Tuning an antibody against an archaeal thioredoxin

The target is a thioredoxin from Archaea, a member of the family of small proteins that use a pair of cysteines to reduce disulfide bonds. Its sequence, which may be one domain of a longer protein, is: MRGEPEKPSIWRDGEVVELNEANFDEAISKASKPVLIDFWAVWCPPCMVMSPIVEELARDYAGRAYFAKVNVDENQRLALRFRVMSIPSFLLFKDGRLIDRVVGAVGRGGLEAMLRRVL

The site is a largely hydrophobic patch. It takes in the active-site segment from Trp43 to Pro46, a partly helical stretch from Val72 to Leu80, a loop from Arg83 to Ile87, and a strand carrying Val103.

The binder is an antibody Fv, with VH and VL each numbered sequentially. It starts as: VH: QVQLQQSGAEVKKPGSSVKVSCKASGGTFSRSSISWVRQAPGQGLEWMGGIVPIFGTTNYAQKFQGRVTITADESTSTAYMELSSLRSEDTAVYYCAQIKIYGNYILYWGKGTLVTVSS VL: SYVLTQPPSASGTPGQRVAISCSGSNSNIGSRGAHWYQQLPGAAPKLLIYSNNQRPSGVPDRFSGSNSGTSASLAISRLQSEDEADYYCAAFDHLLLVYVFGGGTKVTVL

Modelled complex:
Amino acid sequence: MRGEPEKPSIWRDGEVVELNEANFDEAISKASKPVLIDFWAVWCPPCMVMSPIVEELARDYAGRAYFAKVNVDENQRLALRFRVMSIPSFLLFKDGRLIDRVVGAVGRGGLEAMLRRVL
Amino acid sequence: QVQLQQSGAEVKKPGSSVKVSCKASGGTFSRSSISWVRQAPGQGLEWMGGIVPIFGTTNYAQKFQGRVTITADESTSTAYMELSSLRSEDTAVYYCAQIKIYGNYILYWGKGTLVTVSS
Amino acid sequence: SYVLTQPPSASGTPGQRVAISCSGSNSNIGSRGAHWYQQLPGAAPKLLIYSNNQRPSGVPDRFSGSNSGTSASLAISRLQSEDEADYYCAAFDHLLLVYVFGGGTKVTVL
Repeated sequence: MRGEPEKPSIWRDGEVVELNEANFDEAISKASKPVLIDFWAVWCPPCMVMSPIVEELARDYAGRAYFAKVNVDENQRLALRFRVMSIPSFLLFKDGRLIDRVVGAVGRGGLEAMLRRVL
Repeated sequence: QVQLQQSGAEVKKPGSSVKVSCKASGGTFSRSSISWVRQAPGQGLEWMGGIVPIFGTTNYAQKFQGRVTITADESTSTAYMELSSLRSEDTAVYYCAQIKIYGNYILYWGKGTLVTVSS
Repeated sequence: SYVLTQPPSASGTPGQRVAISCSGSNSNIGSRGAHWYQQLPGAAPKLLIYSNNQRPSGVPDRFSGSNSGTSASLAISRLQSEDEADYYCAAFDHLLLVYVFGGGTKVTVL
């Protein structure tokens, strides 16, 4: 009849998906659209300023880009792997590769400038 | 308020190494970036490198790559800078400096450690 | 050579205004802003202005900062003799992942 069931994609248009050390590589390798990833922590006030902006962008860019976040307190190996020196850090992936990064609370305009490079 | 206590002055011969310590008190050492900045007599400030203790991420100025090693011990809130293959032009005051990981500016400076390299 | 460019000196008489320029790039001042440090003779540097124009507690309001594009400026109004010091601009470069300084400006009070 049928083989093993197909696993659902982690990516959901219009949402900010949580990535961690366990799901990161598969998620990035299977992303069919550019991915903007927010590296953040709860004790980071400028991260808290940017969080609702990223959520708003996820809704506005639904269908054109994916959005994710990585809590660096819970995922210190990912922060080391991507050489995070400051937070928030926004990393842009396309075709499974890191192609850009922007550091700091750059506002909506800063993130949109970043996205224009791949859209 | 954070205080950065540095190890005492040193006199070294050319070709040797020096290791300067920087102990932080009154702050969140692991959630910061610790940088090392030197100043030769009559000269300006020169960034050497830094570490983010919570992640272990290091970065070094190209001029010092291969000669400088920066480490941190979270349990003692202490950062270290080791400079090898010393030359007379390495005579300088060596400052440690603390940056919040979500800031991009130095908040606190140590008082400096004079390292004199003479034959 | 320094990544950020400052004039090597500036001077004024007590009560005057002195301004110090700092030129950088899109990857440093243009993206993360400029910061200013005062170094009095024989002392460690001290934070004077952060994020272009923010003044930490304890810094007199006669010190102010501004920016335009990839450049920044520190202004000292009502210049006083104790303002005679070296002033450094600095920024984080988010592409190189390094902290960069200007060469410093020696302010002389005449």

In this starting design, the VH loop CDR-H2 lies against the target's helical stretch and its Arg83 to Met85 segment, while CDR-H3 covers the active site and target Ile87. VH Arg31 rests on target Trp43, and VL Arg32 hydrogen bonds to the backbone of target Val103. All structures here, and all verdicts on whether a mutation helps, hurts or preserves binding, are computed rather than measured. Each variant is built on and compared with the best design so far, called the template.

Problem: VH Gly103, in CDR-H3, only grazes target Ser86. What happens when G103N gives it a side chain?

Solution: Predicted binding is improved, and the variant becomes the template. Asn103 makes no lasting contact with the target, so contacts do not explain the gain. Glycine is unusually flexible, and replacing it may steady the loop.

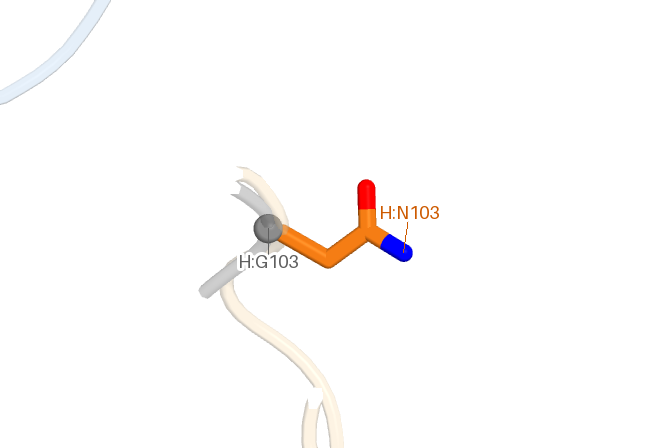
Close-up of VH G103N, with the old side chain gray and the new one orange; target residues, blue in these close-ups, are too distant to appear here. These views use one predicted model apiece and draw its polar contacts as dashes; some don't hold up in repeat predictions, and the text doesn't count them.

Problem: VH Val52, in CDR-H2, sits against target Met85. How does the extra carbon of V52I fare?

Solution: Predicted affinity falls, so valine stays. Ile52 still meets Met85, but VH Thr57 loses both its packing against target Val84 and its hydrogen bond to that residue's backbone. The larger side chain probably nudges this part of the loop away from the target.

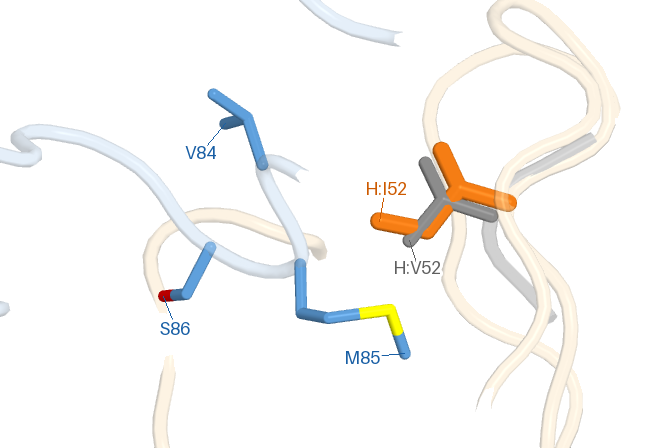
VH V52I, shown with target Val84, Met85 and Ser86.

Problem: VL Phe92, in CDR-L3, leans on target Val103. Does adding a hydroxyl with F92Y matter?

Solution: Predicted binding is essentially unchanged, and the template is kept. Tyr92 touches the same valine, which suggests that the shared ring makes the contact and the hydroxyl adds little.

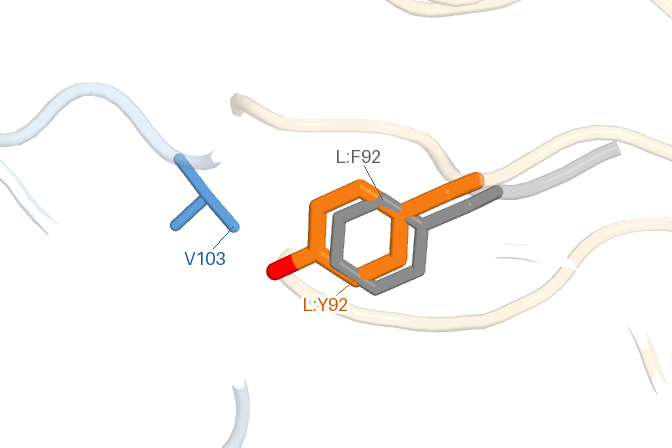
VL F92Y, shown with target Val103.

Problem: VH Gly56, in CDR-H2, brushes target Leu80. What does a methyl group do here, in G56A?

Solution: The variant is inferior by the score and is set aside. Ala56 remains in marginal contact with Leu80, while VL Arg32 loses its hydrogen bond to the backbone of target Val103. Glycine allows backbone angles that strain other residues, so the mutation may reshape the loop and shift how the antibody sits.

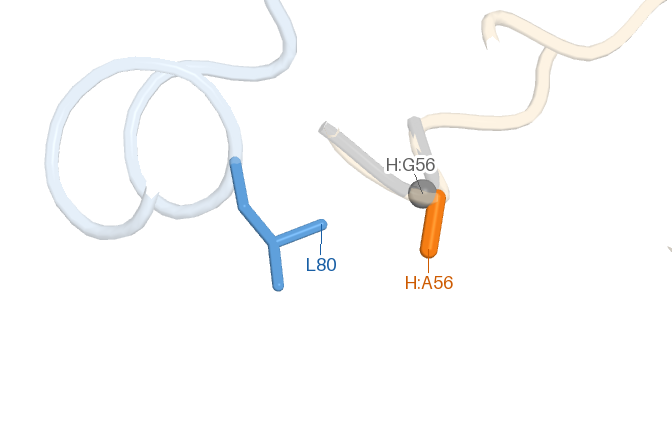
VH G56A, shown with target Leu80.

Problem: In the template, VH Thr58 of CDR-H2 hydrogen bonds through its backbone to target Arg83. What follows from the longer side chain of T58Q?

Solution: The mutation is predicted to be tolerated, without an advantage, and is not carried forward. Gln58 makes the same bond, as is reasonable for an interaction that uses the binder's main chain.

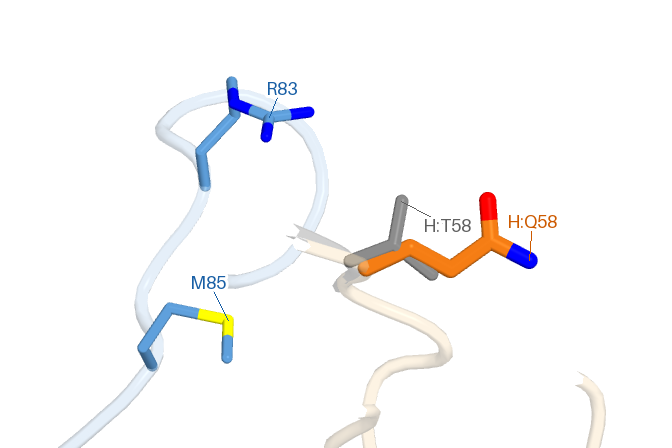
VH T58Q, shown with target Arg83 and Met85.

Problem: VH Tyr102, in CDR-H3, lies across target Trp43, Cys44, Pro45 and Pro46. What comes of trading its ring for a branched hydrocarbon in Y102I?

Solution: Predicted binding is sharply reduced, and tyrosine is retained. Ile102 reaches Trp43, Cys44 and Pro46 but misses Pro45. Elsewhere, VH Ile54 parts from target Gln76 and VL Leu97 meets target Arg101, hinting at a shifted pose. Aromatic rings stack well against prolines, and isoleucine probably cannot supply the same broad, flat surface.

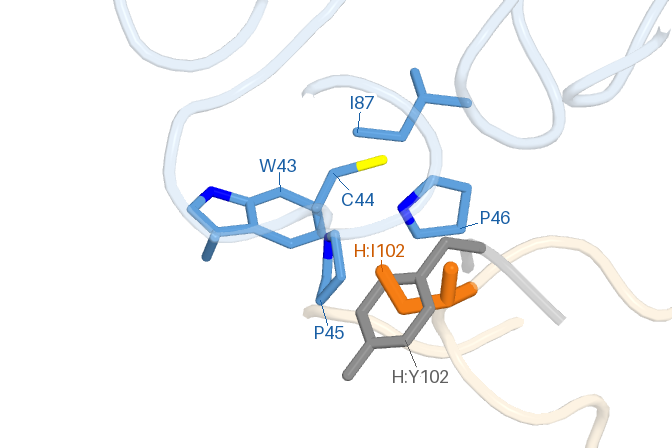
VH Y102I, shown with target Trp43, Cys44, Pro45, Pro46 and Ile87.

Problem: VH Ile101, in CDR-H3, nestles against target Trp43, Ser86 and Ile87, and its backbone hydrogen bonds to that of Ile87. Does the isomer swap I101L make a difference?

Solution: Predicted affinity rises, and I101L joins the template. Leu101 keeps the same partners and the backbone bond, while VH Ile54 loses its packing against target Gln76. No new contact accounts for the gain. Moving the branch one carbon farther from the backbone may simply fit this hydrophobic spot better.

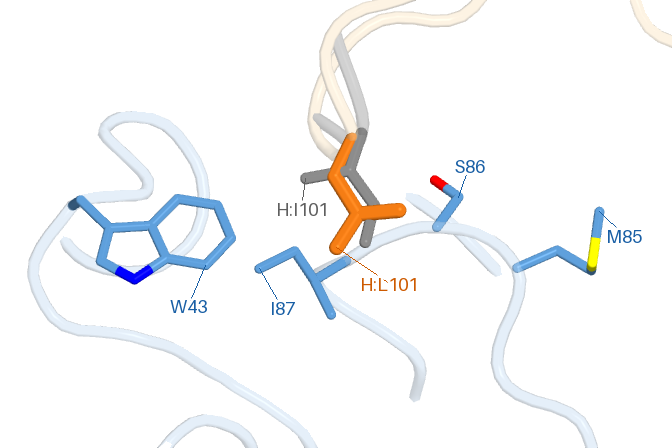
VH I101L, shown with target Trp43, Met85, Ser86 and Ile87.

Problem: VH Asn103 has no regular partner on the target. What if N103I makes it hydrophobic?

Solution: The variant is about level with the template by the score, so asparagine stays. Ile103 finds no steady partner either. That such different side chains perform alike suggests the earlier gain comes from replacing glycine more than from asparagine's own chemistry.

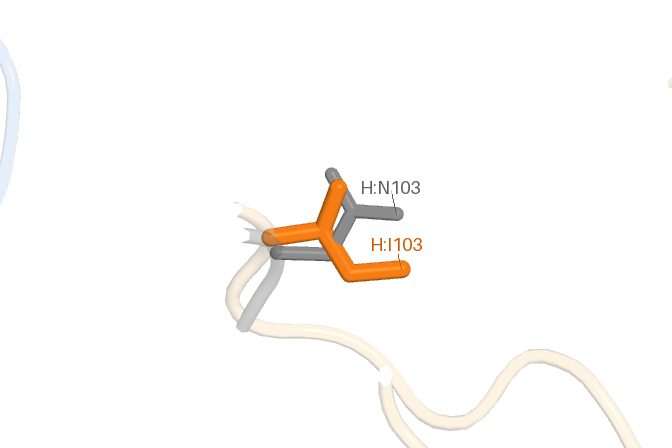
VH N103I, with no target residue near enough to be drawn.

Problem: VH Gly56 lies at the edge of contact with target Leu80. How does a large aromatic side chain do there, in G56Y?

Solution: The mutation is predicted to be damaging and is dropped. For all its size, Tyr56 only skims Leu80. The loop seems to give up glycine's freedom with no useful packing in return.

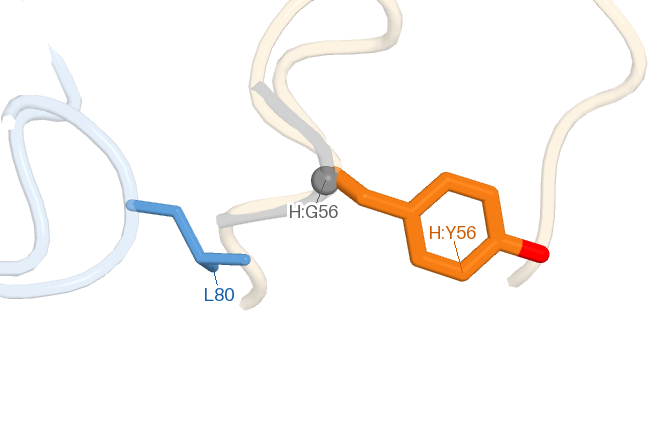
VH G56Y, shown with target Leu80.

Problem: With VH Gly56 still just brushing target Leu80, what about G56F, a ring without the hydroxyl?

Solution: Predicted binding is reduced, and glycine remains. Phe56 also makes only glancing contact with Leu80. Since small and large replacements are both disfavored, a backbone preference for glycine is the likeliest reading.

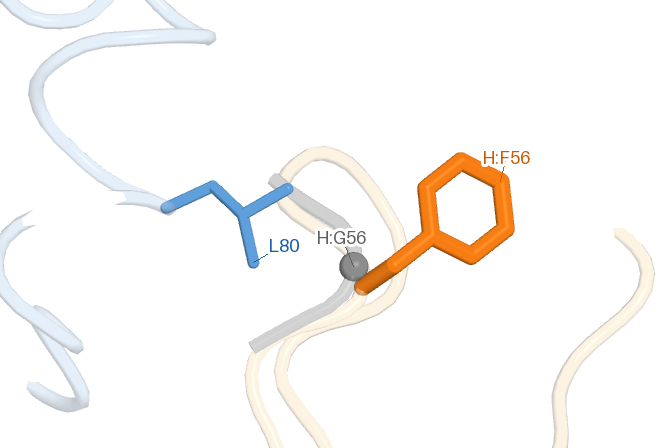
VH G56F, shown with target Leu80.

Problem: The backbone of VH Thr58 bonds to the positively charged target Arg83. What does a negative charge bring, in T58E?

Solution: Predicted affinity holds about steady, and the template stands. Glu58 keeps the backbone bond, and VH Ile54 regains its packing against target Gln76. No salt bridge to Arg83 appears, perhaps because the glutamate points toward solvent.

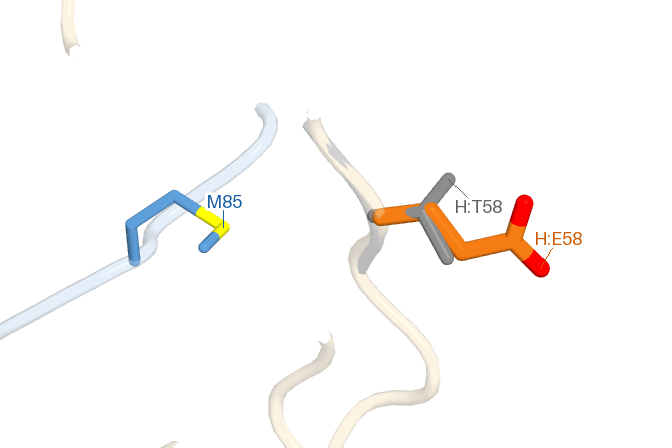
VH T58E, shown with target Met85.

Problem: T58V swaps the hydroxyl of VH Thr58 for a methyl. How does that affect a residue whose backbone holds target Arg83?

Solution: Predicted binding is about the same, so threonine is kept. Val58 preserves the bond. Polar, charged and nonpolar residues all serve here, consistent with the main chain doing the work.

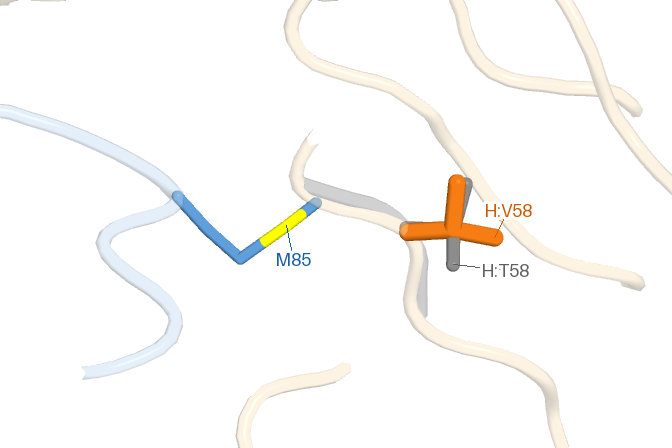
VH T58V, shown with target Met85.

Problem: VH Leu101 contacts target Trp43, Ser86 and Ile87 and pairs with the backbone of Ile87. What is the effect of the longer, charged side chain of L101R?

Solution: The variant is far inferior by the score, and leucine stays. The complex cannot be modelled in a reliable pose, so there are no new contacts to describe. A plausible cause is the cost of stripping water from a charged group and burying it in largely nonpolar surroundings.

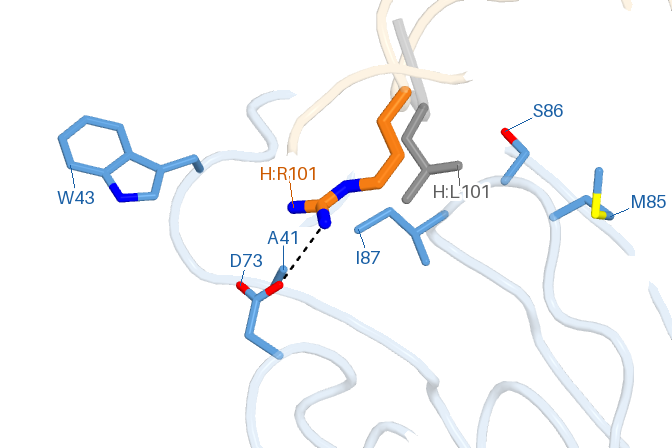
VH L101R, shown with target Ala41, Trp43, Asp73, Met85, Ser86 and Ile87.

Problem: In the current template, VH Ile54 of CDR-H2 makes only faint contact with target Trp43, Asp73 and Gln76. What changes with the unbranched side chain of I54M?

Solution: The mutation is predicted to be advantageous and enters the template. Met54 settles against both Trp43 and Gln76. Methionine is longer and more flexible than isoleucine, and its sulfur interacts well with aromatic rings, so it probably fills a gap beside the tryptophan.

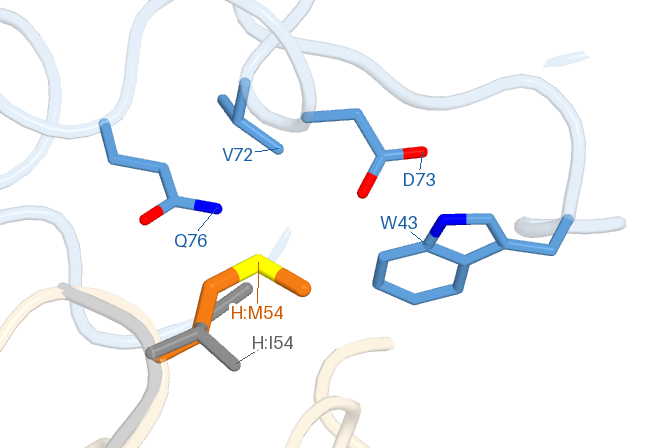
VH I54M, shown with target Trp43, Val72, Asp73 and Gln76.

Problem: VH Thr57, in CDR-H2, rests on target Arg83, Val84 and Met85 and hydrogen bonds to the backbone of Val84. What happens when T57V replaces its hydroxyl with a methyl?

Solution: Predicted binding is roughly unchanged, and the mutation is not adopted. Val57 keeps Arg83 and Met85, gives up Val84 along with the hydrogen bond, and picks up target Leu80, which VH Phe55 releases. The rearranged packing, with no hydroxyl to bury, may offset the missing bond.

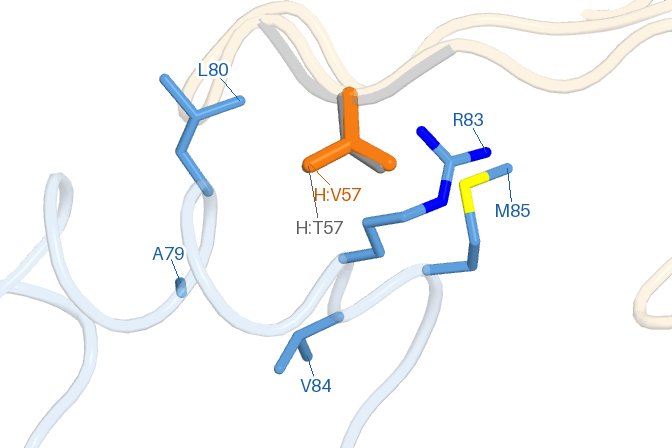
VH T57V, shown with target Ala79, Leu80, Arg83, Val84 and Met85.

Problem: VH Tyr102 now spans target Trp43, Cys44, Pro45, Pro46 and Ile87. How does Y102R fare, with its flat but charged tip?

Solution: Predicted affinity falls steeply, so tyrosine stays. Arg102 holds on to only Cys44 and Pro46. VH Thr57 stops packing against target Val84, and VH Thr58 loses its bond to target Arg83. New contacts do not compensate: the VH Asn103 backbone bonds to target Ser86, VL Arg32 meets target Gly104, and VL Phe92 meets target Val103. As with isoleucine, losing the aromatic ring over the active site is the likely cause.

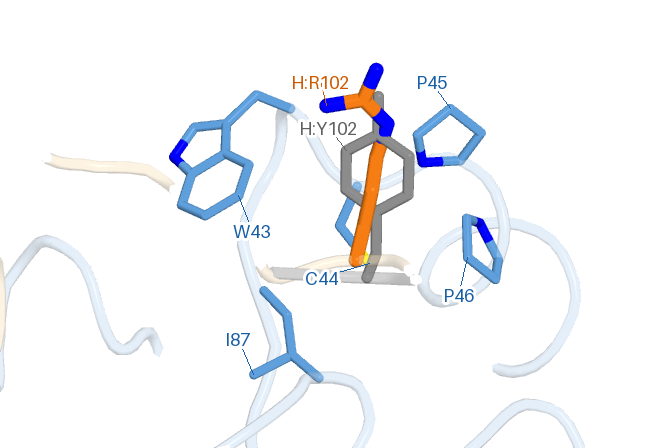
VH Y102R, shown with target Trp43, Cys44, Pro45, Pro46 and Ile87.

The best design overall carries VH I54M/I101L/G103N, with VL unchanged. Its predicted binding is greatly improved over the start, and its interface is modelled with confidence. Its sequence is: VH: QVQLQQSGAEVKKPGSSVKVSCKASGGTFSRSSISWVRQAPGQGLEWMGGIVPMFGTTNYAQKFQGRVTITADESTSTAYMELSSLRSEDTAVYYCAQIKLYNNYILYWGKGTLVTVSS VL: SYVLTQPPSASGTPGQRVAISCSGSNSNIGSRGAHWYQQLPGAAPKLLIYSNNQRPSGVPDRFSGSNSGTSASLAISRLQSEDEADYYCAAFDHLLLVYVFGGGTKVTVL

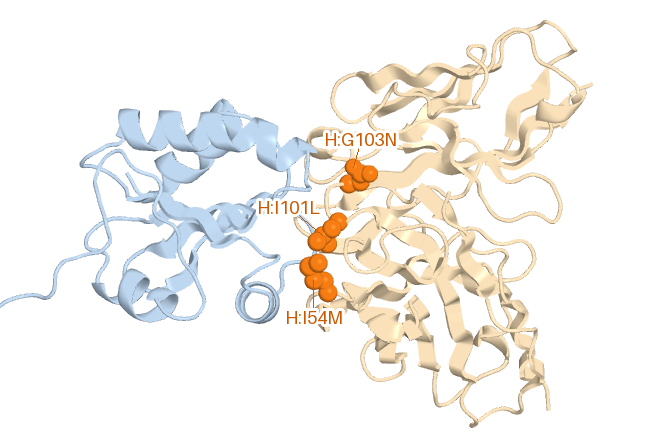
The whole final complex, with the target pale blue, the binder pale orange, and side chains that differ from the start as orange spheres.

For this target, the predictions favor an interface carried mainly by VH. In CDR-H3, they prefer an aromatic Tyr102 across the target's active site and a nonpolar Leu101 against target Trp43 and Ile87, with a backbone hydrogen bond to the latter. At VH position 103, asparagine is favored over glycine and isoleucine does about as well, though neither holds the target.

In CDR-H2, they favor a compact Val52 on target Met85, a flexible Met54 reaching target Trp43 and Gln76, and glycine at position 56. Position 57 accepts threonine or valine, and position 58 tolerates every side chain tried. VH Phe55 covers the target's helical stretch, with support elsewhere from VH Arg31, VH Asn59 and VL Arg32, although no variant tests these residues.

The changes to avoid, by these predictions, are extra bulk at VH position 52, a side chain at 56, a positive charge at 101, and loss of the ring at 102. What they favor throughout is closely fitted hydrophobic side chains, on loops that keep their hydrogen bonds to the target's backbone.